# Fitting a minibinder to a putative adenylyltransferase

A glutamate projects its negative charge from a helix of the target, a putative adenylyltransferase from Effusibacillus consociatus. The same site includes a β-strand and a hydrophobic patch.

Target sequence: MSVQNNRQSFLGESLDDVLENCLIGIVGLGGGGSQIVQQLAHIGFKHYVLYDYDEIEDTNLNRLVGATKLDVELRLSKMIIAVRLIRGLVPDAVITKVNRRWQEEPDYLKPCDIIFGCLDGYQNRAELEAYTRRSLIPYIDIGMDVKKVDNEPPRMSGQVMQAFRGFPV

Starting binder, 67 residues: MRIFMSPRLVVAKDNPNFDLAVALFDQTADSQENMPGTEVIPAKATATLKDGILVKDFSVEKKPKKN

Here is the predicted structure of the unmutated complex.
């Protein structure tokens, strides 16, 4: 019953098993991270490890999925907003909440099957990628960089891209 | 100022979650493209497989204006 059924079941039921068992790490719950959380919850993933230590600010409202003006007035953490978003779509989700920088508590990442990096800053993103490579964990970085190549100082400012739709620019 | 979106996938080809990671990367990259209120910058996907590790990148490609 075990080995042969497992092989046949893998071909016919793999998505549901993945959704029930896959542990997804999400590092950073800003504009990129909130979109990732929404998408994964819509797909139906149940198990999350979330890293973020920030509060929502007024400047986040136009990018942070699920955030409201009341959230800003109440100074809610981005973690609370992300958890609320997931639970609205997957009420029985299992969520490990790490309200620290991932560098301070990296061990929660070890059991993850896939890690999404949604951090600001080249150094933070490079460090996370290096960690996931050493740990042999699939890594998806969706981070946004503002590159001052031509005529701007090196201060970063974020803007979400739709580069893959082929709009004229 | 240039806004640079560089979605990036790094996964070993023999990882049991290889196909899932590729699928999730492609789906989440598409959703980033569709975010309202954003500027679109043309990008081209690149993929390399070296030493059993797939690196898939969407980098901005600077094409000549007419070619």
């Amino acid at each position: 019953m075990s080995v042969q059924n497992n092989r046949q079941s893998f071909l016919g039921e793999s998505l549901d098993d993945v959704l029930e068992n896959c542990l997804i790490g999400i590092v950073g719950l800003g504009g990129g991270g909130s979109q990732i959380v929404q998408q994964l919850a819509h797909i139906g993933f149940k198990h999350y490890v979330l890293y973020d230590y920030d509060e929502i600010e007024d400047t986040n409202l136009n990018r942070l999925v699920g955030a409201t003006k009341l959230d800003v007035e109440l100074r809610l953490s981005k973690m609370i907003i992300a958890v609320r978003l997931i639970r609205g779509l997957v009420p029985d989700a299992v969520i490990t909440k790490v309200n620290r920088r991932w560098q301070e508590e990296p061990d929660y990442l070890k059991p993850c099957d896939i890690i999404f990096g949604c951090l600001d800053g080249y150094q933070n993103r490079a460090e996370l990628e290096a960690y996931t490579r050493r740990s042999l964990i699939p890594y998806i970085d969706i981070g946004m960089d503002v590159k001052k190549v031509d005529n701007e100082p090196p201060r970063m400012s974020g803007q979400v891209m739709q580069a893959f739709r082929g709009f004229p620019v | 100022m240039r806004i640079f979106m560089s979605p990036r996938l790094v996964v070993a080809k023999d990882n049991p979650n290889f196909d899932l990671a590729v699928a999730l990367f492609d789906q989440t990259a598409d959703s980033q493209e569709n975010m309202p209120g954003t500027e679109v910058i043309p990008a081209k996907a690149t993929a390399t497989l070296k030493d059993g590790i797939l690196v898939k990148d969407f980098s901005v490609e600077k094409k000549p204006k007419k070619n």

That glutamate is Glu129. The binder's first strand pairs with the target between Tyr139 and Lys147, while its first helix covers the patch. All structures and outcomes here come from computation, and none from experiment. Each variant is built on the running best, initially the starting binder, and compared with it.

## Variant 1

Q: How does V10G/F25Q, in the binder's first strand and first helix, fare?

A: The calculation strongly disfavors it and cannot place the binder reliably. Binder Val10 had rested against target Glu129 and Arg133 while hydrogen-bonding to the Tyr139 backbone, and binder Phe25 had covered target Ile140. Glycine may loosen the strand and glutamine may suit a hydrophobic surface poorly, but their effects cannot be separated.

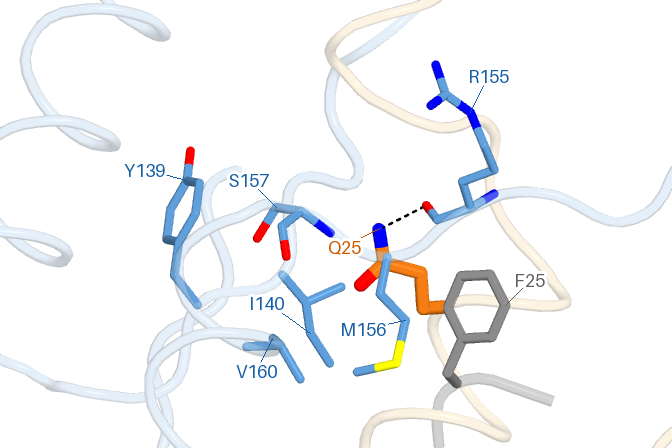
F25Q with target residues including Tyr139 and Ile140, showing the old side chain in gray, the new in orange and the target in blue. Here and below, any dashes link polar atoms that lie close in one sampled model; a bond that most other predictions lack is treated as absent in the text.

## Variant 2

Q: What does L20A do in the first helix?

A: It makes no clear difference and is dropped. Binder Leu20 nestles against target Val18 and Ile114, which alanine only grazes. The binder shifts and gains contacts, including its Asn17 with target Ile114, that may compensate.

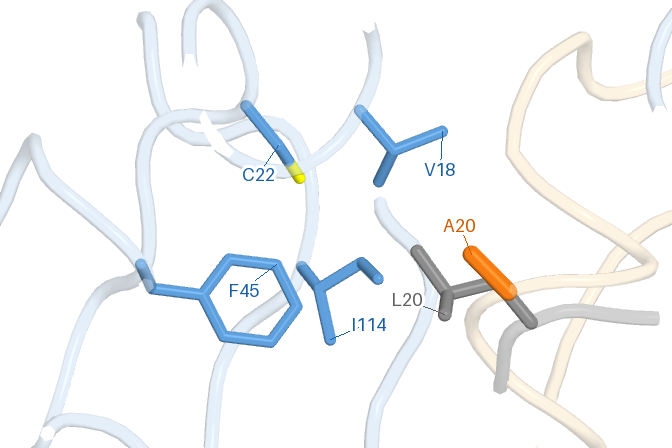
L20A with target Val18, Cys22, Phe45 and Ile114.

## Variant 3

Q: What comes of N15H/Q32M, in a loop and the first helix?

A: The result is a tie, and neither is kept. Binder His15 retains contact with target Pro138 but loses the asparagine's hydrogen bond to the Leu136 backbone. Binder Gln32 had skimmed target Gln162, whereas methionine finds no consistent partner.

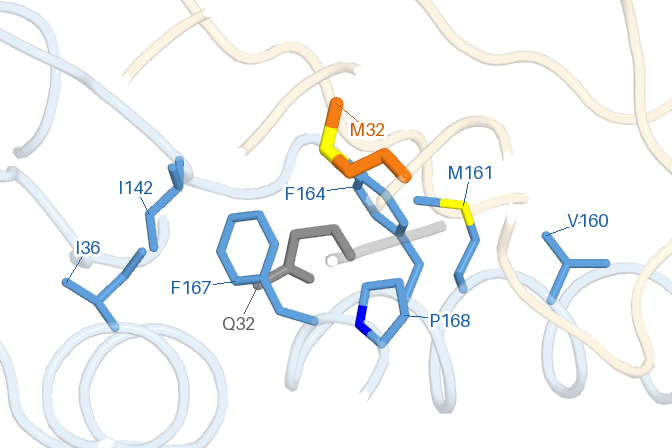
Q32M with target residues including Ile36, Ile142 and Phe164.

## Variant 4

Q: How does the first helix take E33P?

A: The calculation is indifferent, so Glu33 stays. A faint contact with target Arg165 disappears, while binder Ser6 gains a backbone hydrogen bond to target Arg125. Glu33 apparently contributes little.

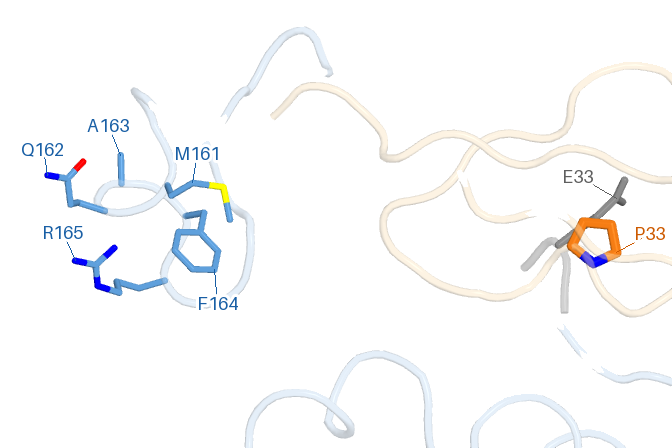
E33P with target Met161 through Arg165.

## Variant 5

Q: What follows from P7A in the first strand?

A: It is favored by the calculation and becomes the running best. Binder Pro7 had leaned on target Phe164, whereas alanine lightly meets Asp141 and Ile142. The binder resettles, bringing its Thr28 against target Ile142. Alanine restores a backbone NH and lifts proline's ring constraint, which plausibly lets the strand lie more regularly.

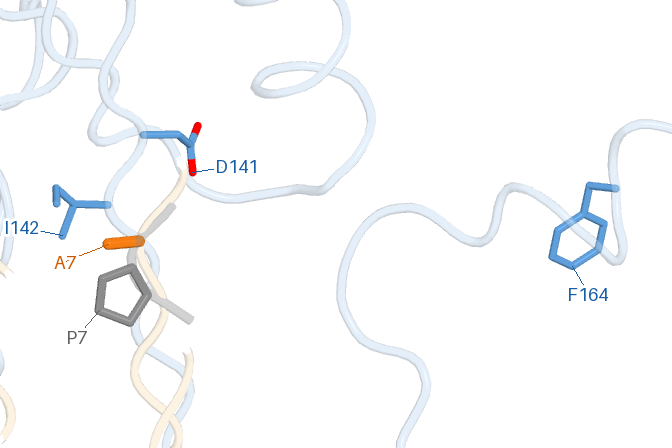
P7A with target Asp141, Ile142 and Phe164.

## Variant 6

Q: How does L9W, further along that strand, compare?

A: It is heavily disfavored, and no dependable complex emerges. Binder Leu9 had fitted against target Ile140. Tryptophan is also hydrophobic, but its broad, rigid ring probably needs more room than is available.

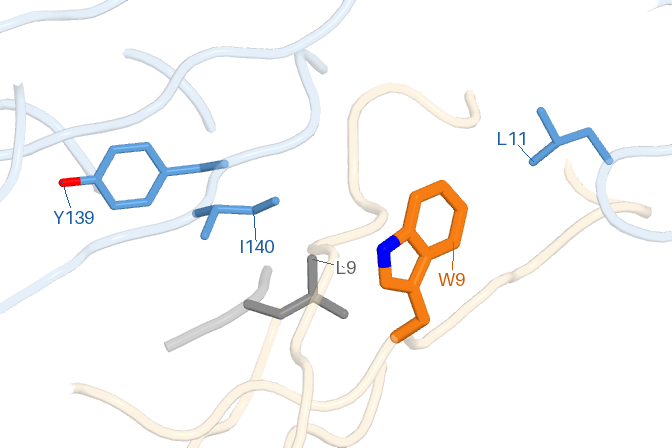
L9W overlaid on the earlier complex, with target Leu11, Tyr139 and Ile140.

## Variant 7

Q: What happens with R8Y/T28Q, in the first strand and first helix?

A: The calculation disfavors the pair by a wide margin, leaving the binder's position uncertain. Binder Arg8 had formed a salt bridge with target Glu129, and binder Thr28 had contacted target Ile142. Neutral tyrosine cannot keep the bridge, and the longer glutamine may crowd the interface. Either could be responsible.

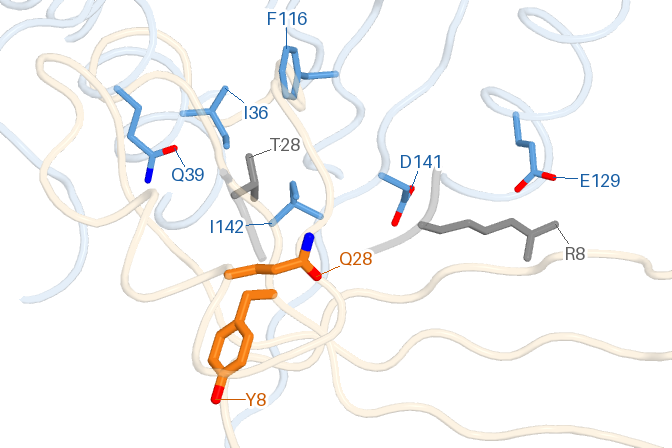
R8Y/T28Q overlaid on the earlier complex, with target residues including Ile36, Glu129 and Ile142.

## Variant 8

Q: What is the effect of A12P, late in the first strand?

A: It comes out level and is set aside. Binder Ala12 has no regular partner, and proline reaches target Leu136 without evident benefit. Proline may be tolerated because it falls beyond the stretch paired with the target strand.

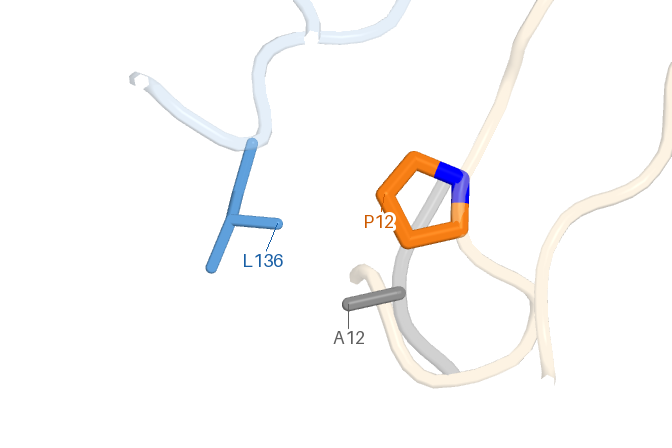
A12P with target Leu136.

## Variant 9

Q: How does P64R, in the fourth strand, fare?

A: The calculation has no preference, and Pro64 remains. Neither residue steadily engages the target, so the added charge presumably has nothing to act on.

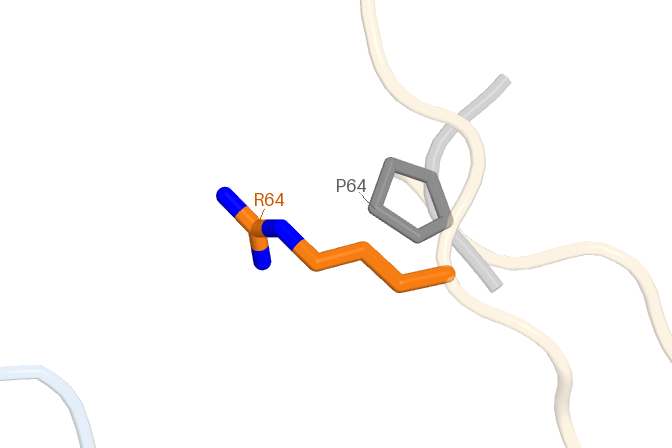
P64R, with no target residue near enough to draw.

## Variant 10

Q: What does F4P/V11F do in the first strand?

A: It is strongly disfavored, with no trustworthy placement. Binder Phe4 had hydrogen-bonded to the backbone of target Asp145 and lain against Lys147, while binder Val11 met target Pro138. Proline lacks a backbone NH and could break the pairing, though added bulk at position 11 might also hurt.

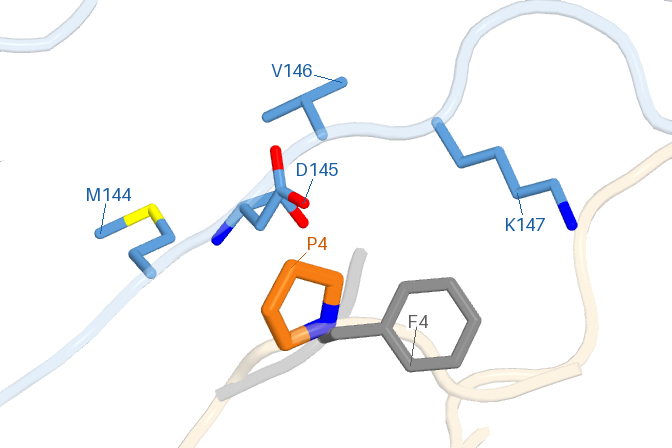
F4P overlaid on the earlier complex, with target Met144 through Lys147.

## Variant 11

Q: Where does R8E/I53L, in the first and fourth strands, leave the design?

A: Far behind, as the calculation sharply disfavors it. Binder Glu8 keeps the backbone hydrogen bond to target Asp141 but loses the Glu129 salt bridge. Position 53 gives up a slight contact with target Arg133, and binder Thr28 moves from target Ile142 to Ile36 and Phe116. Together with variant 7, this suggests that a positive charge at position 8 matters, although neither variant isolates it.

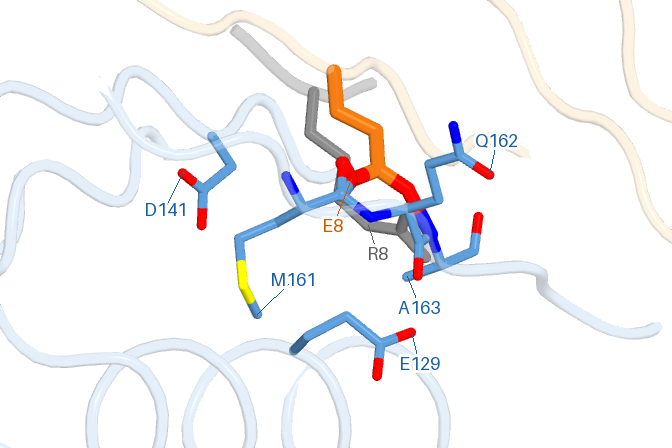
R8E with target residues including Glu129 and Asp141.

## Variant 12

Q: What does the loop mutation P36E bring?

A: It is neither favored nor disfavored, and is not kept. Neither proline nor glutamate holds a target contact here. New contacts from binder Ala21 to target Pro138 and from binder Ile53 to target Arg133 yield no net gain.

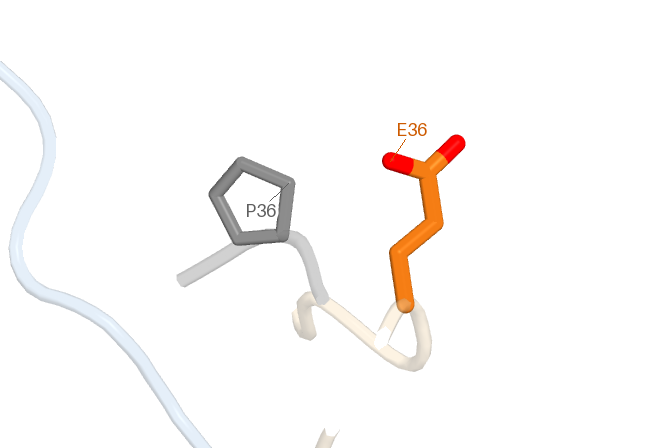
P36E, with the old binder overlaid on the new complex and no target residue near enough to draw.

## Variant 13

Q: How does A21S/V55L, in the first helix and fourth strand, turn out?

A: The calculation strongly disfavors it and settles on no reliable arrangement. Binder Ala21 had only brushed target Ile114, Pro138 and Ile140, as binder Val55 had target Arg133. Such light contacts do not explain so large a loss. A hydroxyl among hydrophobic neighbors or a disturbed binder fold might.

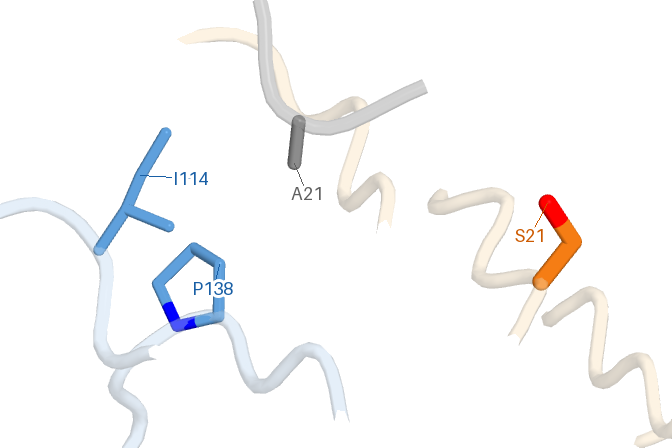
A21S overlaid on the earlier complex, with target Ile114 and Pro138.

## Variant 14

Q: What about R2H, at the start of the first strand?

A: The outcome is essentially unchanged, so Arg2 stays. Histidine preserves the backbone hydrogen bond with target Lys147 and adds contact with Val149. This position seems to work mainly through its backbone.

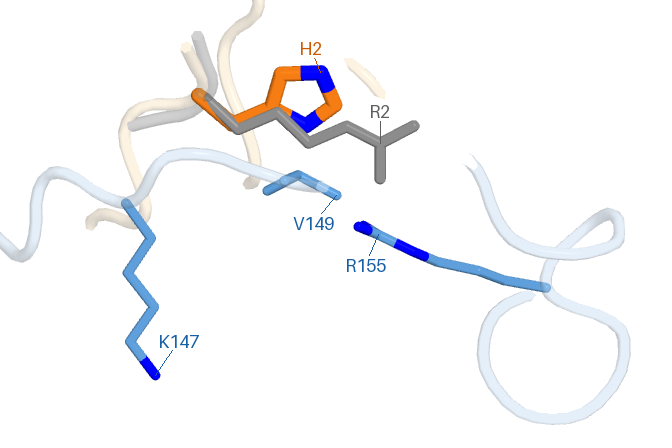
R2H with target Lys147, Val149 and Arg155, the old binder overlaid on the new complex.

## Variant 15

Q: How does Q27S, in the first helix, compare?

A: It ties with the running best and is dropped. Binder Gln27 only just reaches target Ile43, and the shorter serine gives that up at no apparent cost.

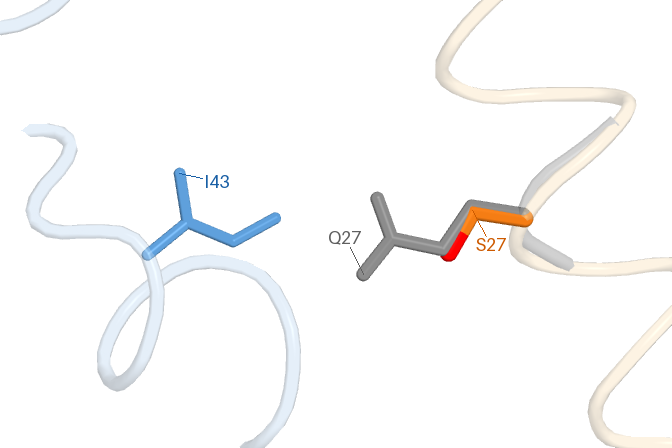
Q27S with target Ile43.

## Variant 16

Q: What results from F25H/Q32M, both in the first helix?

A: The calculation favors the pair, and both join P7A in the running best. Binder His25 covers target Ile140 as phenylalanine did. Binder Met32 settles against target Ile142, which glutamine had only grazed, while binder Thr28 leaves Ile142 and binder Val10 leaves target Arg133. A flexible, nonpolar methionine plausibly suits Ile142. It finds no such contact in variant 3, so any benefit seems to depend on the surrounding sequence.

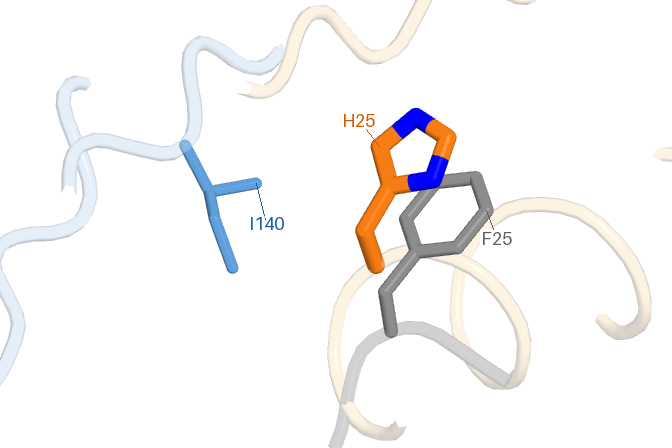
F25H with target Ile140.

## Variant 17

Q: How does the loop mutation P36E fare on this running best?

A: It is favored by the calculation and carried forward. Binder Pro36 had no steady partner, but glutamate forms a salt bridge with target Arg165, even as binder Phe4 slips off target Lys147. The same mutation is neutral in variant 12, so F25H/Q32M probably positions the binder where the two charges can meet.

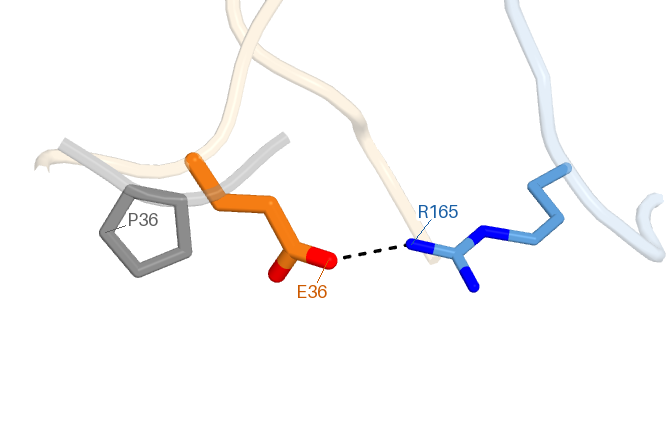
P36E with target Arg165.

## Variant 18

Q: What happens when H25F restores the original residue in the first helix?

A: The calculation rates the two alike, and His25 stays. Either ring lies against target Ile140, while other contacts are traded, with Met144 gained and a hydrogen bond to Gly143 lost among them. This points to Met32 as the likelier source of the gain in variant 16, although Glu36 is now present too.

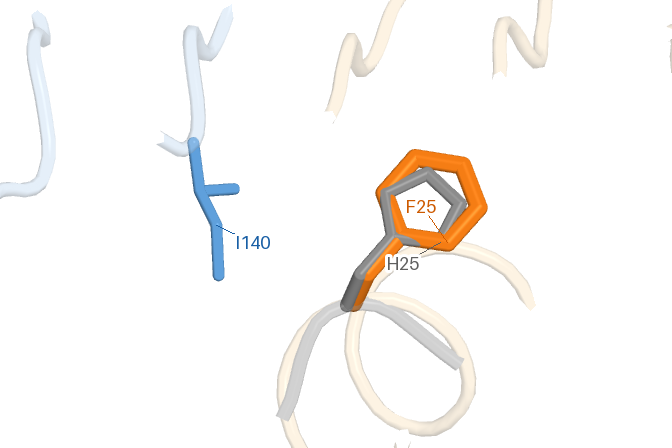
H25F with target Ile140.

## Variant 19

Q: What does D19P do in the first helix?

A: It is heavily disfavored, and the binder cannot be placed with confidence. Binder Asp19 has no consistent target partner, so contacts offer no explanation. Proline may distort the helix that presents Leu20 and Leu24 to the target.

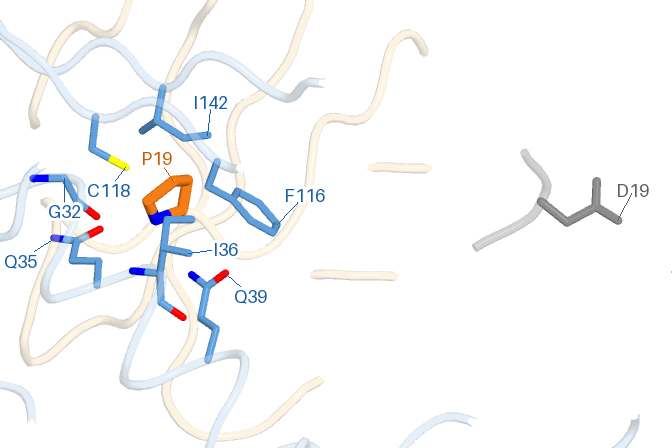
D19P overlaid on the earlier complex, with target residues including Ile36, Gln39 and Phe116.

## The overall best

Variant 17, carrying P7A/F25H/Q32M/P36E, is the overall best. The calculation strongly favors it over the start and predicts its interface with confidence.

Final sequence: MRIFMSARLVVAKDNPNFDLAVALHDQTADSMENMEGTEVIPAKATATLKDGILVKDFSVEKKPKKN

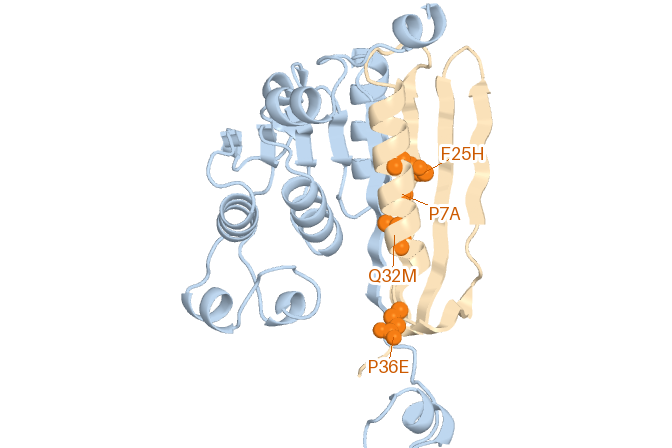
The whole final complex, with the target in pale blue, the binder in pale orange and the P7A/F25H/Q32M/P36E side chains as orange spheres.

## What this target wants

The predictions favor a regular binder strand whose positions 2, 4, 6, 8 and 10 pair with the backbone of target Lys147, Asp145, Gly143, Asp141 and Tyr139. Alanine is preferred to proline at position 7. Moderately sized hydrophobic side chains at positions 9 and 11 meet target Ile140 and Pro138.

On the binder helix, the favored design sets Leu20 and Leu24 against target Val18, Phe45, Ile114 and Phe116, though position 20 tolerates alanine. Histidine or phenylalanine serves at position 25, beside target Ile140, and methionine at position 32 reaches target Ile142. Complementary charges complete the predicted interface: binder Arg8 with target Glu129 and, where the geometry allows, binder Glu36 with target Arg165.

The predictions argue directly against tryptophan at position 9 and proline at position 19. They also disfavor V10G/F25Q, R8Y/T28Q, F4P/V11F, R8E/I53L and A21S/V55L, without showing which member of each pair is responsible. The cautious reading is to avoid proline or glycine in the paired strand, loss of the positive charge at position 8, and added bulk in snug positions.